Q: The target is a DUF2922 domain-containing protein from Lactobacillus, possibly just one domain of it: MKKVLKLKFKTAENKTSMITVRYPKENLAADVVKAAMQKIVDADSFEKNGVKVYAKIVGAEYYTTQTDDIFASDAKAE

The starting nanobody, numbered sequentially like the target, is: DVQLQESGGGLVQAGGSLRLSCAASGSLLSAFMVGWWRQAPGKEREFVARILSPGNARLADSVKGRFTISIDSAENTLALQMNRLKPEDTAVYYCFALDEGEYWGQGTQVTVSS

Structure prediction before any mutation:
Amino acid sequence: MKKVLKLKFKTAENKTSMITVRYPKENLAADVVKAAMQKIVDADSFEKNGVKVYAKIVGAEYYTTQTDDIFASDAKAE
Amino acid sequence: DVQLQESGGGLVQAGGSLRLSCAASGSLLSAFMVGWWRQAPGKEREFVARILSPGNARLADSVKGRFTISIDSAENTLALQMNRLKPEDTAVYYCFALDEGEYWGQGTQVTVSS
Repeated sequence: MKKVLKLKFKTAENKTSMITVRYPKENLAADVVKAAMQKIVDADSFEKNGVKVYAKIVGAEYYTTQTDDIFASDAKAE
Repeated sequence: DVQLQESGGGLVQAGGSLRLSCAASGSLLSAFMVGWWRQAPGKEREFVARILSPGNARLADSVKGRFTISIDSAENTLALQMNRLKPEDTAVYYCFALDEGEYWGQGTQVTVSS
């Protein structure tokens, strides 16, 4: 299984934005994750893009995926 | 007690390089977020760089392309490599860790002369 932590935000234009953290610590407390997300929001480098990407905290989740191959071809020439 | 101790600051000419190191007691470099903030005289402390996991590093746009943040597992240190330094980079640089609390180092002075 592959597990990531998704940190979900809204942009300053109220659009969805996300940070995906690979190889996350397991069992992170909500307060720890929220505090880190607040540090990201509070980083005041509103650069020349005009739109703050991580403007509002939405939530955070562990996201687990599993792939069970039925068939694979190893020697792909391309 | 968990402590962070910065080193590697100093005086350098514009265009020069410095490497800051942050030694942590215990396993603090395994915290969910580690990074560097800086504070120039008369200014608020500002974000420089952070790591959330291997491959999830972010630098402030003002230092992107010039600074690199990394964890040195062999030395158990958080490093900030600073290249092509400008007078505007003059500040006290603070090591930071966040897990079940915020932890700050005492700071190391970086001074970039013209």

A: Every structure and binding verdict here comes from prediction, not measurement.

Q: What do S53G, G55S and A57T do in CDR2? Of these binder residues, only Ser53 has a steady contact, a hydrogen bond to the backbone of target Arg22.

A: They are expected to enhance affinity, and this variant becomes the current lead. Ser55 takes over the Arg22 bond, Gly53 grazes target Val21, and Thr57 makes no lasting contact. The bond may be better placed from position 55, though no replacement can be credited alone.

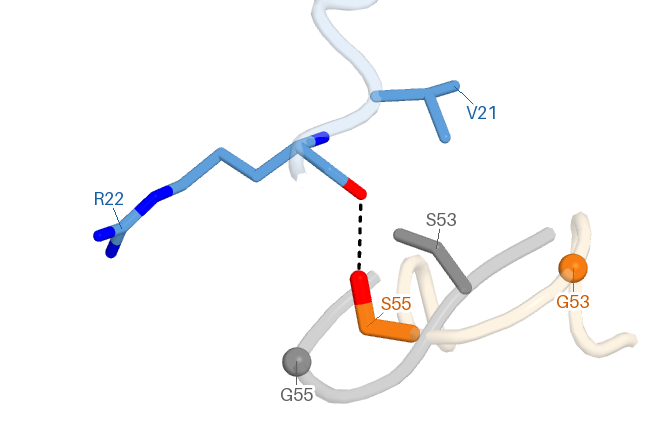
S53G and G55S beside target Val21 and Arg22, with old side chains gray, new ones orange and target residues blue. Throughout, dashed lines are the polar contacts of just the one model drawn; the discussion ignores those that don't recur across predictions.

Q: What about P54L in CDR2 and L98F in CDR3? Pro54 rests against target Tyr23, and Leu98 against the target's helical Val32, Ala35 and Ala36.

A: By the model, binding is far less likely than for the current lead. No reliable pose emerges. Phenylalanine may be too bulky against the helix, or losing proline may loosen CDR2.

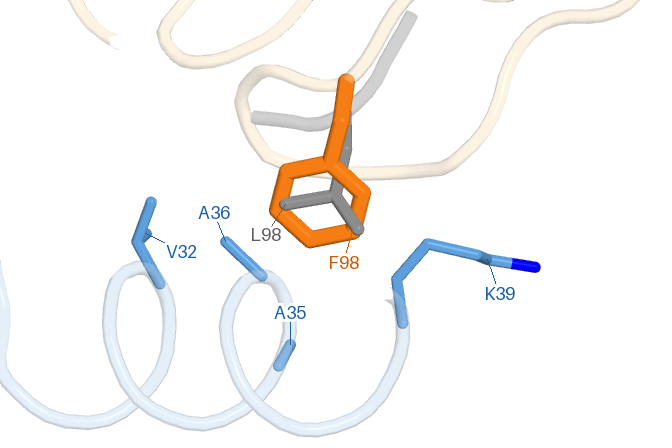
L98F with target Val32, Ala35, Ala36 and Lys39.

Q: Phe32 in CDR1 nestles among target Leu5, Leu28, Val32, Val33 and Ala36, while Arg50 in CDR2 touches target Ile40. How do F32Y and R50V fare?

A: The modelled interaction gets much weaker. Tyr32 keeps only Leu28, Val50 has no steady partner, and binder Leu52 loses target Val21. The hydrophobic pocket probably accommodates a hydroxyl poorly, although shortening residue 50 may also matter.

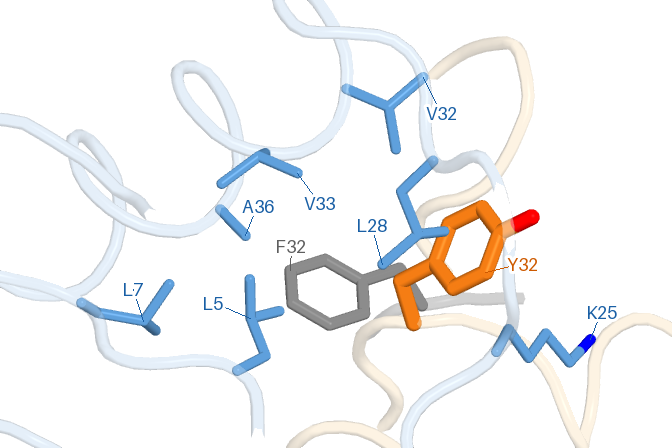
F32Y amid target Leu5, Leu28, Val32, Val33 and Ala36.

Q: And S30R with D99Q? In the current lead, CDR1's Ser30 has a backbone hydrogen bond to target Lys25, and CDR3's Asp99 just brushes target Val32.

A: This pair is expected to reduce affinity greatly. Arg30 bonds to the backbone of target Tyr23 and Pro24, but the nanobody shifts: its Phe32 loses target Val32, and its Met33 loses target Ala36 and Lys39. New loop contacts apparently cannot make up for a poorer hold on the helix.

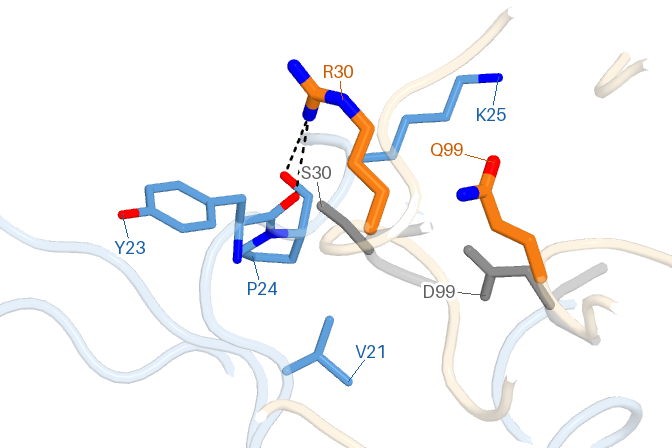
S30R and D99Q near target Tyr23, Pro24 and Lys25, with the old binder laid onto the new pose.

Q: What happens with M33N, G53V and P54Y? Met33 in CDR1 lies against target Ala36, Lys39 and Ile40, Gly53 grazes target Val21, and Pro54 meets target Tyr23.

A: The variant is far less likely to bind, by the model, and cannot be placed with confidence. Short, polar asparagine may cover the helix poorly, while the two larger residues could crowd CDR2.

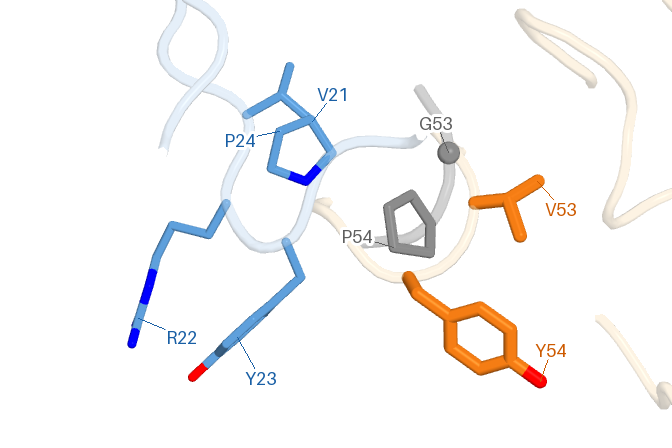
P54Y and G53V near target Val21, Arg22 and Tyr23, superimposed on the earlier pose.

Q: How about F32L, L52Y and R58N? Phe32 fills the hydrophobic pocket, while CDR2's Leu52 and Arg58 touch target Val21 and Phe46, respectively.

A: Predicted affinity falls sharply. There is no dependable pose to explain why, but leucine might underfill the pocket, and tyrosine might be too large beside the strand carrying Val21.

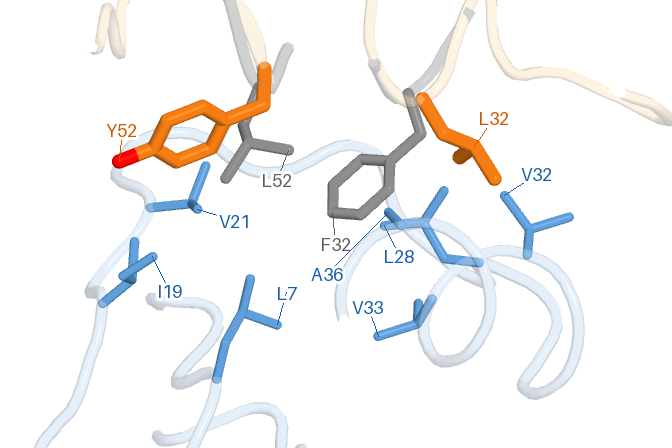
F32L and L52Y with target Val21, Leu28 and Val32, overlaid on the earlier pose.

Q: Asn56 in CDR2 hydrogen-bonds to the backbone of target Thr20, and binder Leu98 sits on the helix. What follows from N56V and L98V?

A: A large reduction in affinity is expected. Val56 touches target Val21, but its side chain cannot hydrogen-bond, and Val98 keeps target Ala35 and Ala36 without reaching Val32. These losses seem to outweigh some added packing elsewhere.

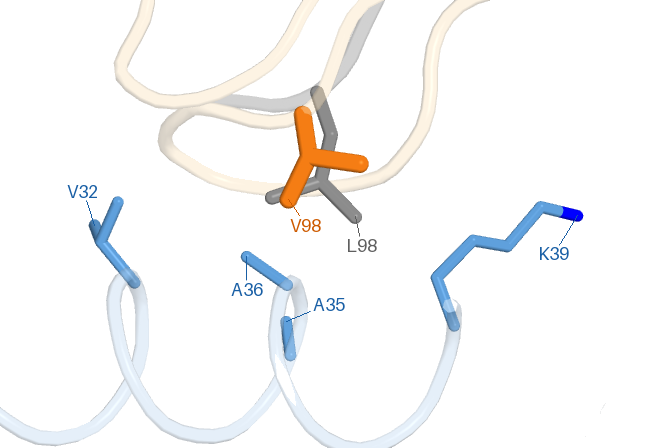
L98V beside target Val32, Ala35, Ala36 and Lys39.

Q: What of M33L, L52R and R58M? On the target, these positions contact the helix, Val21 and Phe46, respectively.

A: The modelled interaction becomes far weaker. The pose moves, with Arg52 bonding to the backbone of target Met18, and Leu33 touching target Ile40 and Phe46 while leaving Ala36 and Lys39. Met58 retains Phe46, but binder Phe32 loses target Val32. Slipping away from the helix is again a plausible cause.

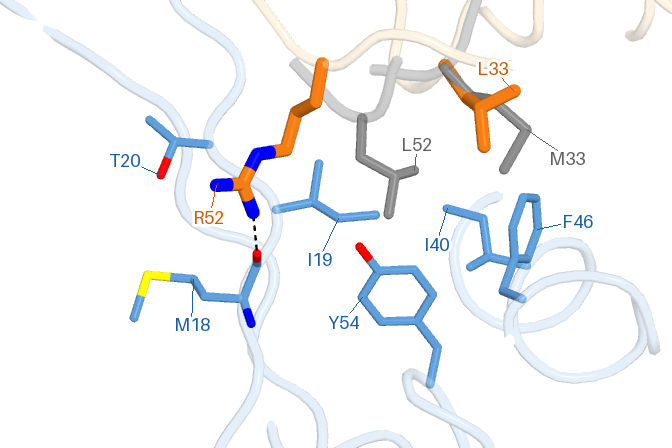
L52R and M33L with target Met18, Ile19, Ile40 and Phe46, the old binder laid onto the new pose.

Q: Binder Leu52 leans on target Val21, which Gly53 only skims. What do L52V and G53N do?

A: They make binding less likely, by the model. In a shifted pose, Val52 meets target Ile19, and Asn53 lightly touches target Ile19 and Thr20. Binder Phe32 and Met33 both lose helix contacts, suggesting that this part of CDR2 helps position CDR1.

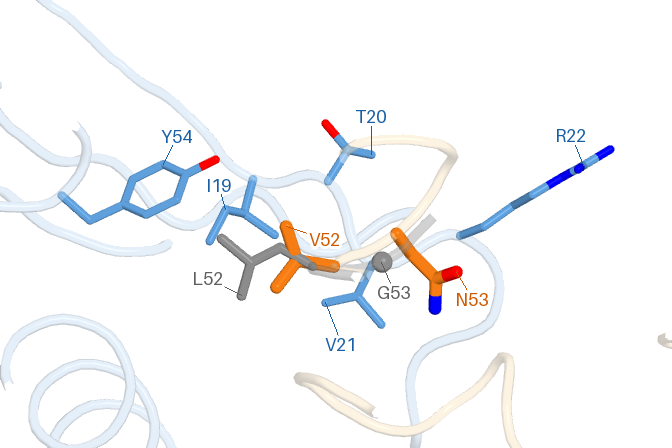
L52V and G53N near target Ile19, Thr20 and Val21, with the old binder fitted onto the new pose.

Q: And F32Q with L98G, where both original side chains touch target Val32 and Ala36?

A: Affinity is expected to drop steeply, and no convincing pose is found. Glutamine brings a polar group to a nonpolar pocket and glycine has no side chain, so much of the hydrophobic contact is probably lost.

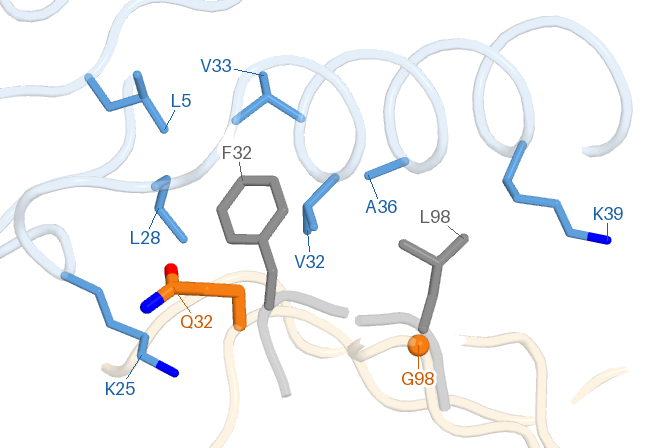
F32Q and L98G with target Leu28, Val32 and Ala36, placed on the earlier pose.

Q: How do L52M, E100D and E102D compare? Leu52 contacts target Val21. In CDR3, Glu100 brushes target Val32, while Glu102 lies along target Lys39 and forms a salt bridge with it.

A: The modelled interaction is weaker than the current lead's. Met52 reaches target Leu7, Ile19 and Ile40, but binder Asn56 loses its bond to target Thr20. Asp100 has no steady contact, and the shorter Asp102 keeps the salt bridge without the packing. The lost bond or packing could be responsible.

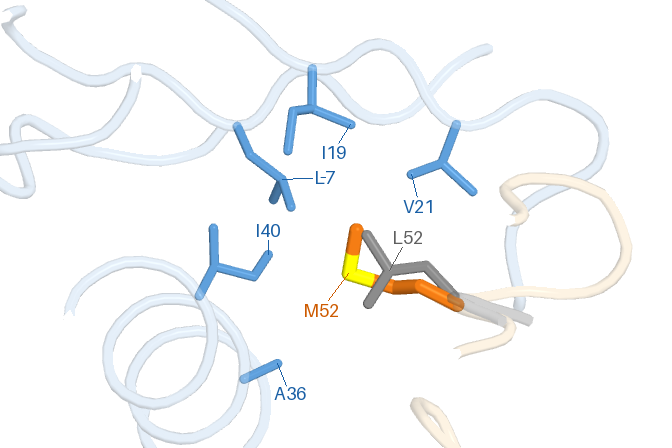
L52M among target Leu7, Ile19, Val21 and Ile40.

Q: What about N56D and L98R? Asn56 bonds to the backbone of target Thr20, and Leu98 covers target Val32, Ala35 and Ala36.

A: The model rates binding as much less likely and offers no trustworthy pose. Arginine would put a charge on a nonpolar patch, and aspartate lacks asparagine's hydrogen-bond donor. Either might be costly.

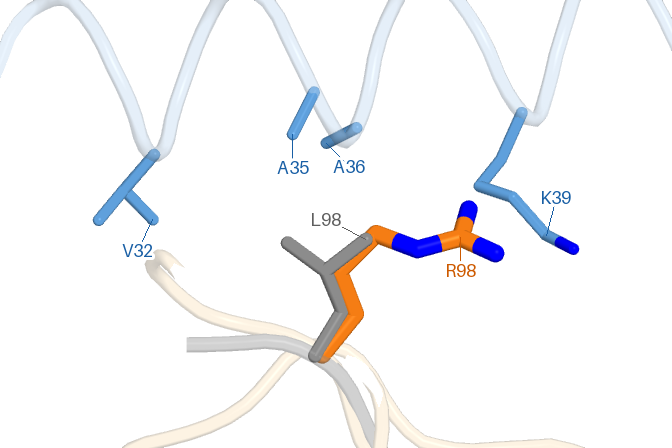
L98R against target Val32, Ala35 and Ala36, superimposed on the earlier pose.

Q: Binder Ser30 has its backbone bond to target Lys25, and Gly53 skims target Val21. What comes of S30D and G53A?

A: The modelled interaction gets stronger, so both replacements join S53G's companions, G55S and A57T, in the current lead. Asp30 keeps the backbone bond and Ala53 rests against Lys25, although binder Ser55 loses its bond to target Arg22. The added methyl and a negative charge near the lysine may both help, but their effects cannot be separated.

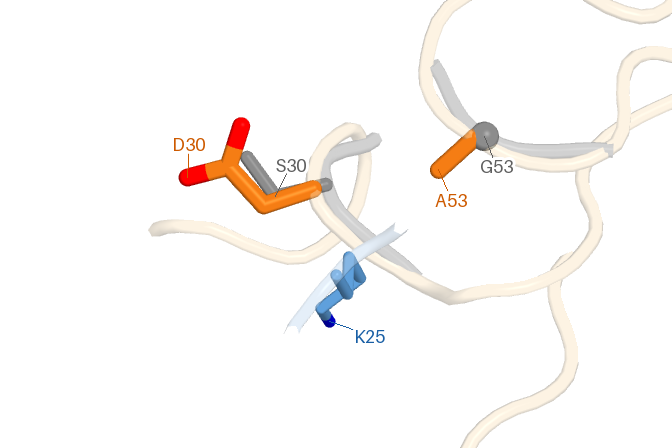
G53A and S30D beside target Lys25.

Q: What do A31I, R58L and E102Q do to this lead? CDR1's Ala31 grazes target Lys25, Arg58 touches target Phe46, and Glu102 pairs with target Lys39.

A: They are expected to reduce affinity. Leu58 keeps Phe46, but Ile31 has no stable contact and binder Ala53 loses Lys25. Neutral Gln102 only brushes target Ala35 and Lys39. The missing salt bridge is a likely cost, even though framework Trp37 now meets Lys39.

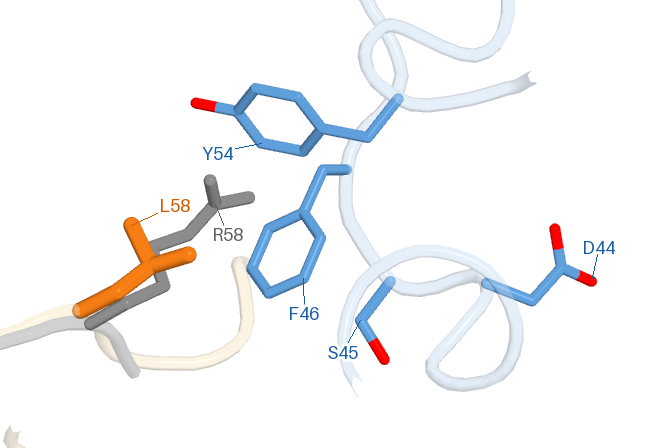
R58L with target Asp44, Ser45, Phe46 and Tyr54.

Q: And P54F with R58Q? Pro54 and Arg58 each lean on a target aromatic residue, Tyr23 and Phe46 respectively.

A: Binding becomes far less likely, by the model. Phe54 finds no steady partner, and Gln58 merely grazes the target's Tyr54. Binder Ala53 and Asn56 also lose their packing against target Lys25 and Val21, perhaps because proline helps hold CDR2 in shape.

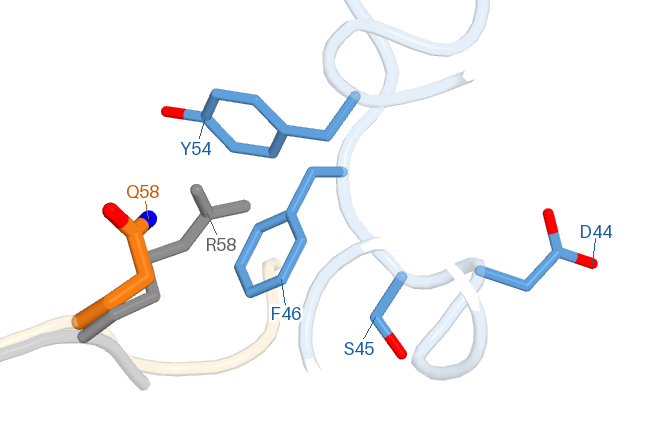
R58Q near target Ser45, Phe46 and Tyr54.

Q: Binder Arg50, Leu52 and Arg58 contact target Ile40, Val21 and Phe46, in that order. How do R50Q, L52G and R58H fare?

A: The modelled interaction weakens greatly, leaving no credible pose. All three side chains get shorter and may no longer reach their hydrophobic partners. Arginine, despite its charge, offers a long stretch of carbon for such packing.

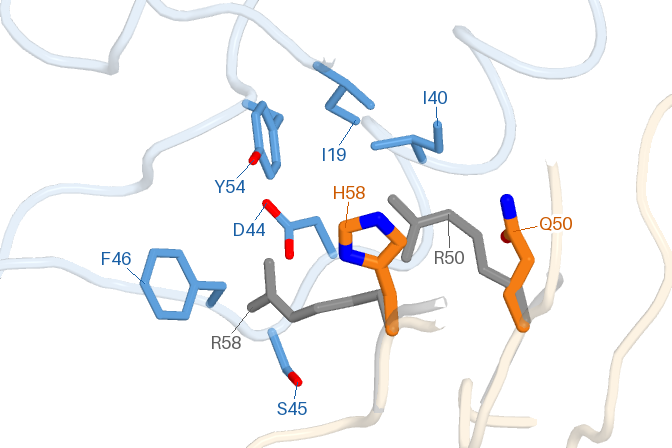
R58H and R50Q with target Ile40 and Phe46, overlaid on the earlier pose.

Q: What happens with F32H, F96L and E102D? Phe32 occupies the pocket, while CDR3's Phe96 and Glu102 both lie against target Lys39, the latter with a salt bridge.

A: A steep loss of affinity is expected, and the nanobody's placement is uncertain. Histidine may be too polar for the pocket, and the two smaller CDR3 residues may cover Lys39 less well.

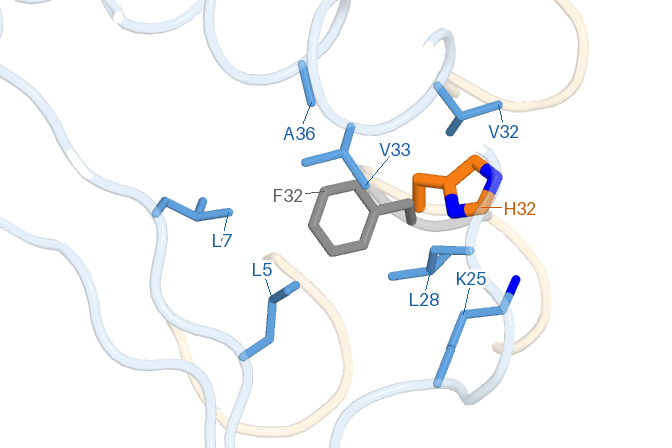
F32H among target Leu5, Leu28, Val32 and Val33, placed on the earlier pose.

Q: How about D99M and E102W? In the current lead, Asp99 and Glu102 form salt bridges with target Lys25 and Lys39, respectively.

A: By the model, this variant is much less likely to bind. It yields no reliable pose, plausibly because neither new side chain can pair with a lysine's charge, and tryptophan adds considerable bulk.

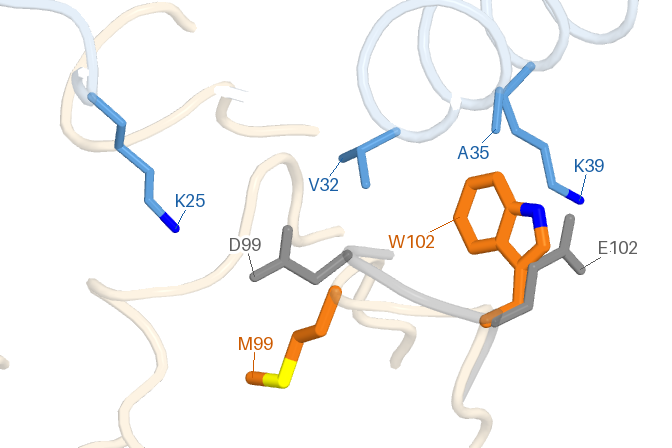
E102W and D99M near target Lys25 and Lys39, superimposed on the earlier pose.

Q: And F32Y, M33Q and A53I? Phe32 sits in the target's pocket, Met33 on its helix, and Ala53 against its Lys25.

A: Together they are expected to reduce affinity sharply. With no dependable pose, the reason is uncertain, but added polarity in CDR1 and a branched residue at position 53 both echo earlier setbacks.

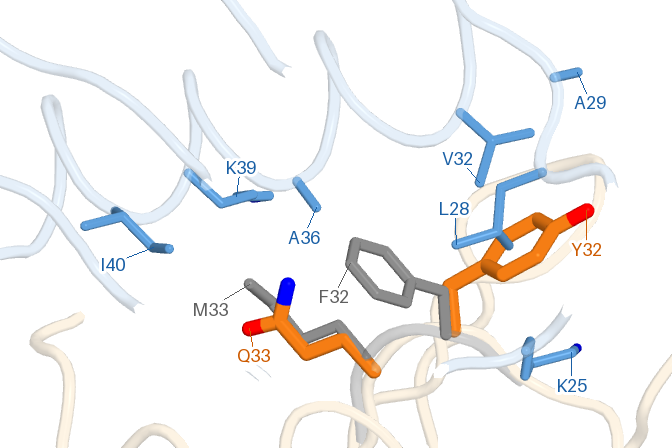
F32Y and M33Q with target Leu28, Val32, Ala36 and Ile40, overlaid on the earlier pose.

Q: Which design comes out best overall?

A: The one carrying S30D, S53A, G55S and A57T relative to the start. Its modelled interaction is far stronger than the starting nanobody's, with moderate confidence in the predicted interface.

Its sequence is: DVQLQESGGGLVQAGGSLRLSCAASGSLLDAFMVGWWRQAPGKEREFVARILAPSNTRLADSVKGRFTISIDSAENTLALQMNRLKPEDTAVYYCFALDEGEYWGQGTQVTVSS

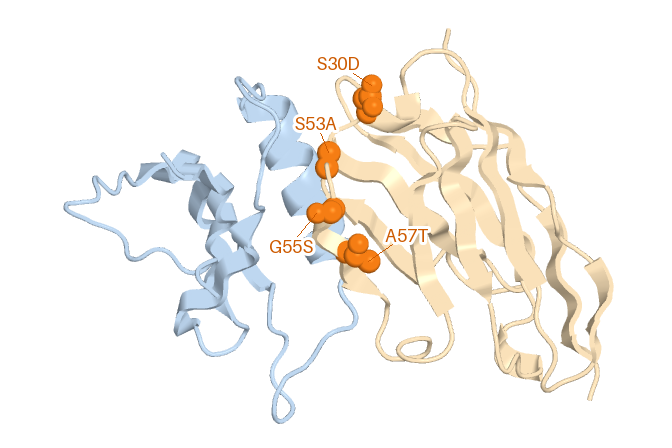
The whole final complex, with the target pale blue, the binder pale orange and side chains that differ from the start as orange spheres.

Q: What does this target want from a binder?

A: The predictions favor a closely fitted hydrophobic center: binder Phe32 in the pocket formed by target Leu5, Leu28, Val32, Val33 and Ala36, with binder Met33 and Leu98 along the helix. Around it, they favor acidic residues near the target's lysines: Asp30 and Asp99 by Lys25, and Glu102, alongside aromatic Phe96, by Lys39.

In CDR2, they favor Leu52 on target Val21, a small residue such as alanine at 53, Pro54 on target Tyr23, and Asn56 bonded to the backbone of target Thr20. The long side chains of binder Arg50 and Arg58 reach target Ile40 and Phe46.

Because the replacements come in groups, these individual preferences are inferences. Overall, the predictions argue against making the center polar or changing its size, neutralizing the salt bridges, enlarging residues 53 and 54 further, or gaining peripheral contacts at the expense of the helix.